# Mutating a minibinder against a fungal NAD(+) synthase

A phenylalanine near the start of the target chain has a double role: its backbone pairs with the binder's strand, while binder side chains pack around it. The target is glutamine-hydrolyzing NAD(+) synthase from Orbilia oligospora, possibly just one domain. Every structure and binding effect here is computed, not measured.

Target: MRRFVSVSLNQWAGDWIGNCDRIKESIRRSKAAGASLRVGPELEICGSDCLDSFFEDDLYLHSWEMLGCILADRECHDILLCIGMPVKHGGKRYNSKVFALDGKILLIAPQTVRWSDQNSRDSKYFSLWKKRGITEEYRLPDFLKKAHGTGFVPFGDSSISFLEGRVTLAPEFY

Starting 79-residue minibinder: PKYSAKDVKQMLAELIDLIVYLIENEGLTEDVIYDIDEETANEFYSIALKKLEKVAPYFKTEVEKAALEVTIQILEKLF

Here is the predicted structure of the unmutated complex.
């Protein structure tokens, strides 16, 4: 049997330590339930209501620092993590999901569509990834590069969406 | 029962939809647990690997190859 868990969190805008502690606790309880995947809410690392702070570079620096703390915590290993956080890439800001395993970032998946229940607030702060089926190199912050060997991870469509796009473009495989 | 190429594409699309649904569960008031039985998980893993082998020649840049390797790593962890 395989088990996946989507967790509910009460994150607070700019409460870096509190948000991080709640994320770690949700990972622990997901592991205790026997899950192989833990999925957190959007922007869980900083809180979804940061408003104009999404324009400030310090928000992104602190988000990376808190992610680094989660990845370094051995209690957060042995489970695939999907962590919501804001990420800057190519001069744009993205509402992103970071996939990580055993202290290493695997890929960064920027939001490609807004659901009908999302408000226009997210369009003020975040772009949508328009390059369907395209993956680019993302250079990690220096303090994370030692753990990652190459110093970059894929940024773009999720690995699942990337596979779907490639299958659609190559129909002779059917 | 045999699976046609159309059936295989449909099964993979359903797996992708499930994972997207899990990721898109914003606004939860409590944790949600999803269980996949061993037989279903093994079948999806086998189908996904066969699909990746067929599409691998189209992944040409170094970052595309890295994304393919990460996709396999994710599938192995999930299934």
């Amino acid at each position: 049997m395989r088990r996946f868990v989507s967790v509910s969190l009460n994150q607070w805008a700019g409460d870096w330590i509190g948000n991080c502690d709640r994320i770690k606790e949700s990972i622990r309880r997901s592991k205790a339930a026997g899950a192989s995947l833990r999925v957190g809410p959007e922007l869980e690392i900083c809180g979804s209501d940061c408003l104009d702070s999404f324009f400030e570079d310090d928000l992104y620096l602190h988000s990376w620092e808190m992610l680094g703390c989660i990845l370094a915590d051995r209690e957060c290993h042995d489970i695939l993590l999907c962590i919501g956080m804001p990420v800057k890439h190519g001069g744009k800001r993205y509402n992103s999901k970071v996939f990580a395993l055993d202290g290493k970032i695997l890929l960064i998946a920027p939001q490609t569509v807004r659901w009908s229940d999302q408000n226009s607030r997210d369009s003020k702060y975040f772009s949508l990834w328009k390059k369907r089926g395209i993956t680019e190199e993302y250079r990690l912050p220096d303090f994370l590069k030692k753990a990652h060997g190459t110093g970059f991870v894929p940024f773009g469509d999720s690995s699942i969406s990337f596979l779907e796009g490639r299958v659609t473009l190559a129909p002779e495989f059917y | 029962p045999k699976y046609s190429a159309k059936d295989v594409k449909q099964m993979l699309a359903e797996l992708i939809d499930l994972i997207v649904y899990l990721i898109e569960n914003e606004g939860l008031t409590e944790d949600v647990i999803y269980d996949i039985d061993e037989e279903t998980a093994n079948e999806f893993y086998s189908i996904a690997l066969k699909k990746l082998e067929k599409v691998a020649p189209y992944f040409k840049t170094e970052v595309e190859k890295a994304a393919l390797e990460v996709t396999i790593q994710i599938l192995e962890k999930l299934f």

That phenylalanine is Phe4. The binder's strand runs alongside it, and its first and third helices touch neighbouring surfaces. Each mutant is built on the best design so far, called the baseline, and compared with it.

## Valine 20 to lysine, isoleucine 74 to methionine

Should we expect these mutations to leave binding intact, or change it?

Prediction: Change it, for the better.

In the binder's first helix, Val20 has no steady contact, whereas Lys20 rests on target Ile160 and forms a salt bridge with Glu164. In the third helix, flexible Met74 keeps isoleucine's contacts with target Leu80 and Leu106 and adds Phe99 and Ser159. Either mutation could be responsible, and both enter the baseline.

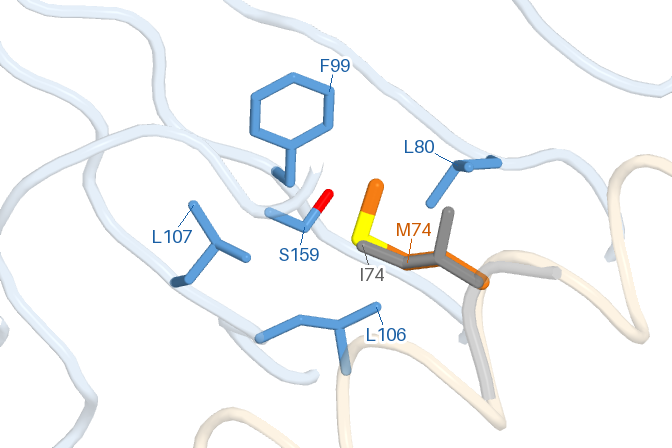
Isoleucine 74 to methionine, with the old side chain gray, the new one orange, and target residues including Leu80, Phe99 and Leu106 blue. Dashes in these pictures mark polar contacts in a single prediction; the description keeps to bonds found in a majority of the models.

## Threonine 29 to phenylalanine

Would this mutant be a stronger or a weaker candidate for binding?

Prediction: Weaker, it seems.

Either side chain in this binder loop only grazes target Ser8, so the ring finds nothing new to rest on. Elsewhere, binder Lys20 loses its contacts, a change the local picture doesn't explain.

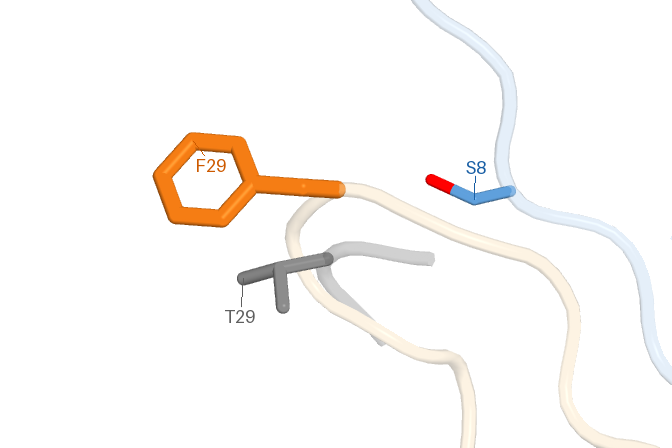
Threonine 29 to phenylalanine, beside target Ser8.

## Threonine 71 to tyrosine

Is the effect on affinity positive, negative, or null?

Prediction: Negative.

Thr71, in the binder's third helix, lightly brushes target Ser159 and Leu163. Tyrosine packs against Ser159, but binder Ile16 and Leu52 lose hydrophobic contacts and Lys20 loses its salt bridge. The ring may crowd this region.

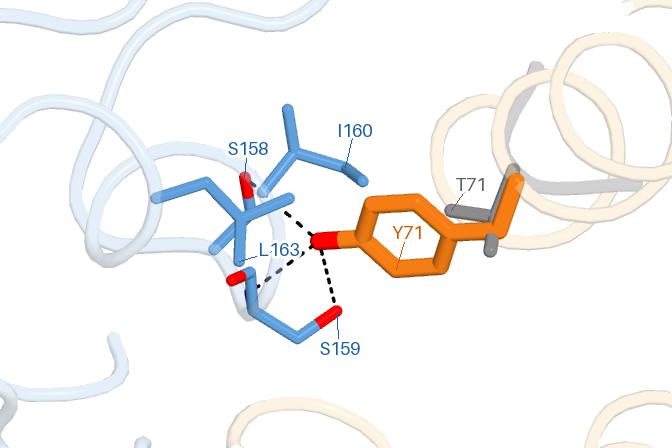
Threonine 71 to tyrosine, near target Ser159, Ile160 and Leu163.

## Valine 63 to alanine

How would you characterise this mutant's binding?

Prediction: Impaired.

Val63, in the binder's third helix, nestles among target Thr135, Glu136, Glu137, Phe152 and Pro154. Alanine scarcely reaches Thr135 and is probably too small to fill the space.

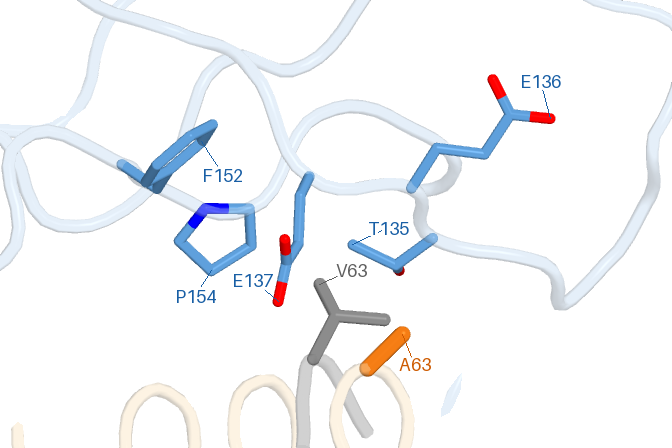
Valine 63 to alanine, with target Thr135, Phe152 and Pro154.

## Lysine 51 to glutamine

Should this mutant bind worse than the baseline?

Prediction: No, it should bind better.

Lys51, in the binder's second helix, leans on target Phe173. Glutamine instead packs against target Leu163 and hydrogen-bonds to its backbone. A neutral amide plausibly suits a backbone polar group in hydrophobic surroundings. Binder Asn25 also gains hydrogen bonds to the backbone of target Val7 and Val39. Gln51 joins the baseline.

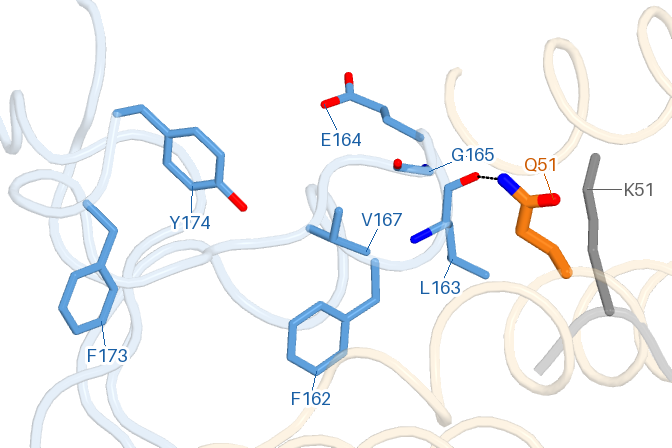
Lysine 51 to glutamine, with target residues including Leu163 and Phe173.

## Isoleucine 16 to lysine

Should we expect binding to stay intact, or change?

Prediction: Change, for the worse.

Ile16, in the binder's first helix, lies against target Leu163 and Glu164. Lysine trades Leu163 for target Ile160 and Ser161 and forms a salt bridge with Glu164. Meanwhile, binder Lys20 loses both Ile160 and Glu164, suggesting that the two lysines compete for partners.

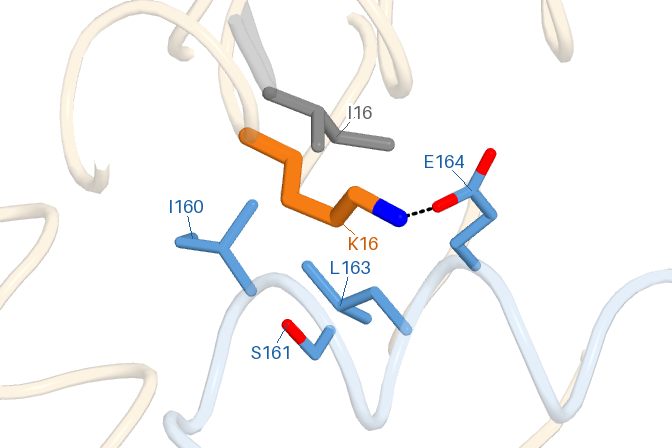
Isoleucine 16 to lysine, near target Ile160, Leu163 and Glu164.

## Isoleucine 33 to phenylalanine

Does this make a stronger or a weaker candidate?

Prediction: Weaker, it seems.

On the binder's strand, Ile33 touches target Arg3, and phenylalanine adds target Val5 and Ala33. However, binder Ile16, Lys20 and Ile36 all lose packing contacts, which may outweigh the local gain.

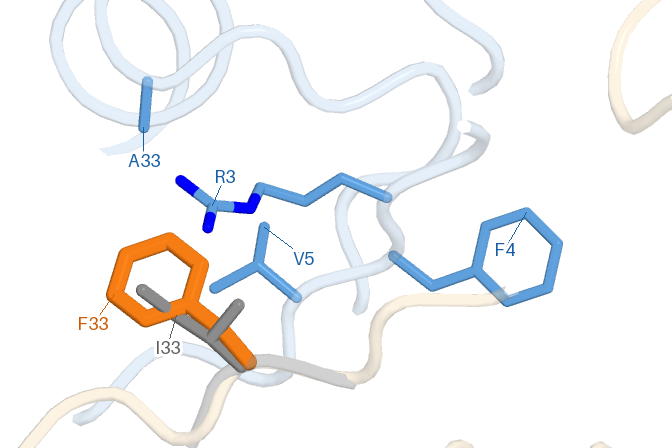
Isoleucine 33 to phenylalanine, with target Arg3, Val5 and Ala33.

## Tyrosine 58 to serine

Is this mutation positive, negative, or null for affinity?

Prediction: Negative.

Tyr58, in the binder's second helix, rests on target Val167. Serine swaps that for a hydrogen bond to target Arg166, and binder Gln51 loses its hold on target Leu163. The new bond apparently cannot repay those losses.

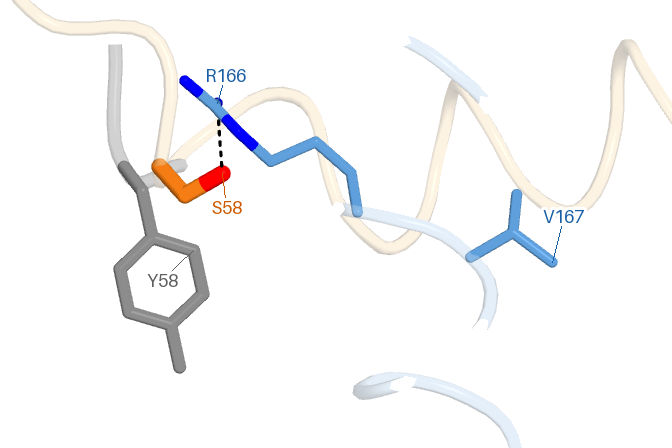
Tyrosine 58 to serine, beside target Arg166 and Val167.

## Isoleucine 36 to aspartate, leucine 78 to glutamine

What is the binding outcome of this pair?

Prediction: Severely impaired binding.

Ile36 on the binder's strand pairs its backbone with target Arg2 and packs against Arg2 and Phe4. Leu78, in the third helix, touches target Phe4, Leu37 and Leu80. The mutant cannot be placed reliably on the target, so its contacts are unknown. Polar groups probably suit this greasy patch poorly, though neither mutation is tested alone.

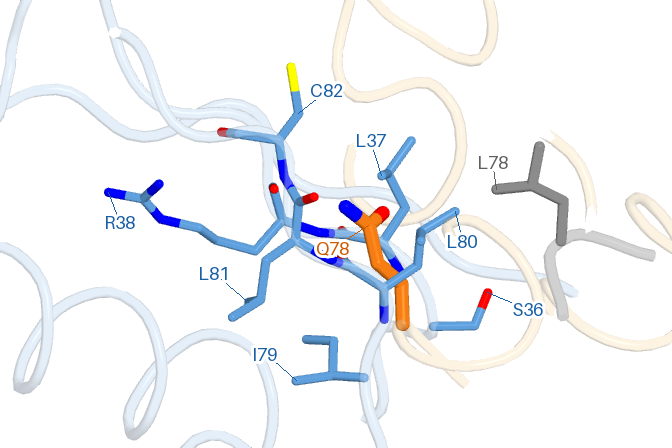
Leucine 78 to glutamine, with the mutant overlaid on the earlier design's pose near target Leu37 and Leu80.

## Isoleucine 23 to phenylalanine, methionine 74 to tryptophan

Should this mutant bind less well than the baseline?

Prediction: Yes, far less well.

In the binder's first helix, Phe23 keeps isoleucine's contacts with target Lys97 and Phe99 and adds Val39 and Cys82. Binder Trp74 retains target Leu80 and Phe99 but loses methionine's contacts with Leu106 and Leu107. Two large aromatics around Phe99 may be too much bulk, but their effects cannot be separated.

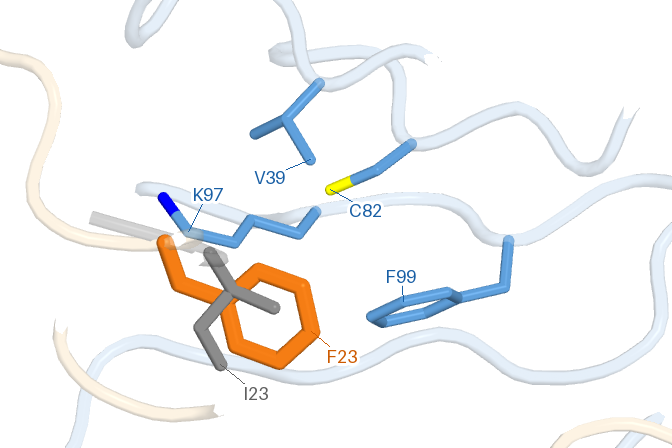
Isoleucine 23 to phenylalanine, among target Val39, Cys82, Lys97 and Phe99.

## Glutamate 62 to glutamine, lysine 77 to glutamate

Should these mutations preserve binding, or change it?

Prediction: Change it, much for the worse.

Both sit in the binder's third helix. Glu62 has no lasting contact, while Lys77 forms a salt bridge with target Asp78, hydrogen-bonds to its backbone, and lies along Ile79 and Leu101. No dependable bound structure emerges for the mutant. Repulsion between the new glutamate and Asp78 is a plausible cause, though the pair cannot prove it.

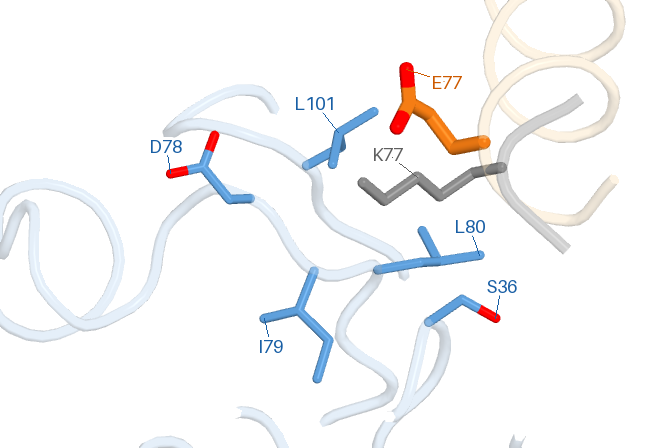
Lysine 77 to glutamate, near target Asp78, Ile79 and Leu101.

## Leucine 22 to asparagine

Would this be a stronger or a weaker binder?

Prediction: Much weaker, it seems.

Leu22, in the binder's first helix, presses against target Phe4 and Leu37. Asparagine, similar in size but polar, keeps no steady contact, and the binder shifts on the target. This points to leucine as a hydrophobic anchor.

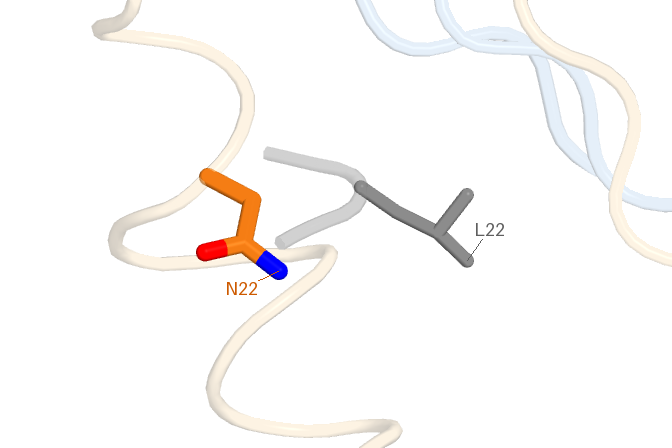
Leucine 22 to asparagine, with the old binder overlaid on the new pose and no target residue near enough to draw.

## Glutamate 38 to alanine, phenylalanine 59 to histidine

Is their combined effect on affinity positive, negative, or null?

Prediction: Negative.

Position 38, in the binder's second helix, only skims the start of the target chain before and after. Binder Phe59 reaches from a loop to target Phe162, a contact the more polar histidine loses. That seems the likelier cause, although it is not isolated.

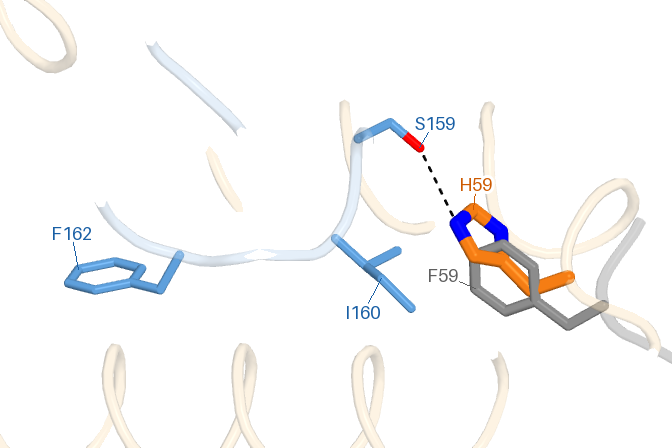
Phenylalanine 59 to histidine, with target Ser159, Ile160 and Phe162.

## Isoleucine 23 to valine, glutamate 26 to serine

How does binding fare with these mutations?

Prediction: It is greatly impaired.

In a binder loop, Ser26 removes glutamate's negative charge from beside target Glu42 and hydrogen-bonds with target Ser6 and Gly40. Binder Val23 touches target Val39 in place of Lys97 and Phe99. The binder shifts, and its first helix loses packing against target Ile160 and Leu163, perhaps costing more than the pair gains.

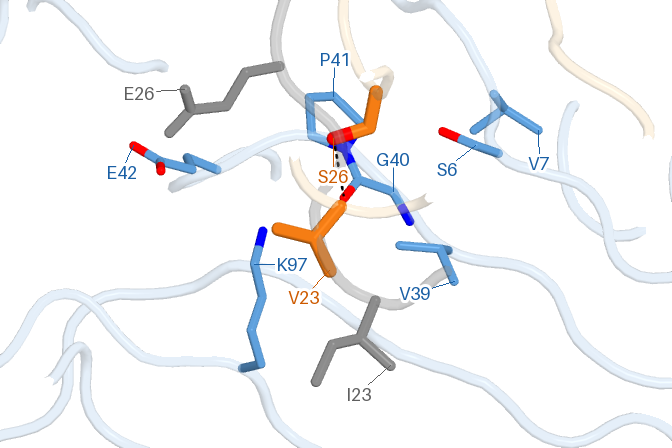
Isoleucine 23 to valine and glutamate 26 to serine, with the old binder overlaid on the new pose near target Val39, Gly40, Glu42 and Lys97.

## Isoleucine 16 to threonine, threonine 71 to glutamate

If we are choosing designs to keep, should we expect this one to bind worse?

Prediction: Yes, worse than the baseline.

Binder Thr16 touches target Gly165 instead of Leu163 and Glu164. Binder Glu71 exchanges a hydrogen bond with target Ser159 for one with Ser161 and packs against Ile160. Binder Gln51 also loses its hydrogen bond. Either mutation could be unsettling this patch.

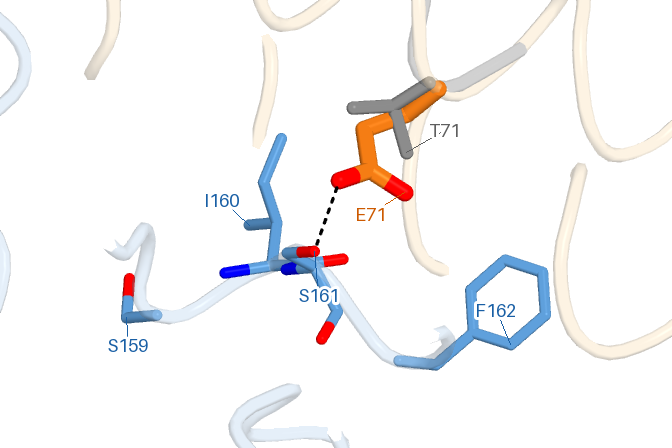
Threonine 71 to glutamate, near target Ser159, Ile160 and Ser161.

## The resulting design

The best design carries valine 20 to lysine, lysine 51 to glutamine and isoleucine 74 to methionine. It is predicted to bind far better than the start, with a confidently modelled interface.

Final minibinder: PKYSAKDVKQMLAELIDLIKYLIENEGLTEDVIYDIDEETANEFYSIALKQLEKVAPYFKTEVEKAALEVTIQMLEKLF

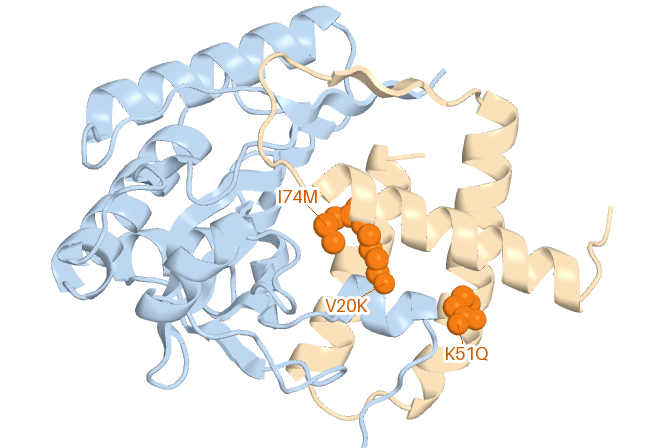
The final complex, with the target pale blue, the binder pale orange, and side chains that differ from the start as orange spheres.

## What this target wants

The predictions favor a binder strand paired with the backbone of target Arg2, Phe4 and Ser6, with hydrophobic side chains gathered around Phe4. Binder Leu22 has the clearest support there, while Ile36 and Leu78 are tested only together. Elsewhere on the binder, they favor valine filling the space at 63, isoleucines at 16 and 23, aromatics at 58 and 59, a small threonine at 71 and flexible methionine at 74.

The favored polar residues have specific partners: binder Lys20 with target Glu164, binder Lys77 with target Asp78, and binder Gln51 with the backbone of target Leu163. Of these, only Gln51 is tested alone.

The predictions argue against making hydrophobic anchors polar or smaller, adding rings at binder positions 29, 33 or 71, and setting a second lysine beside target Glu164. They reward a new contact most when the rest of the interface stays largely in place.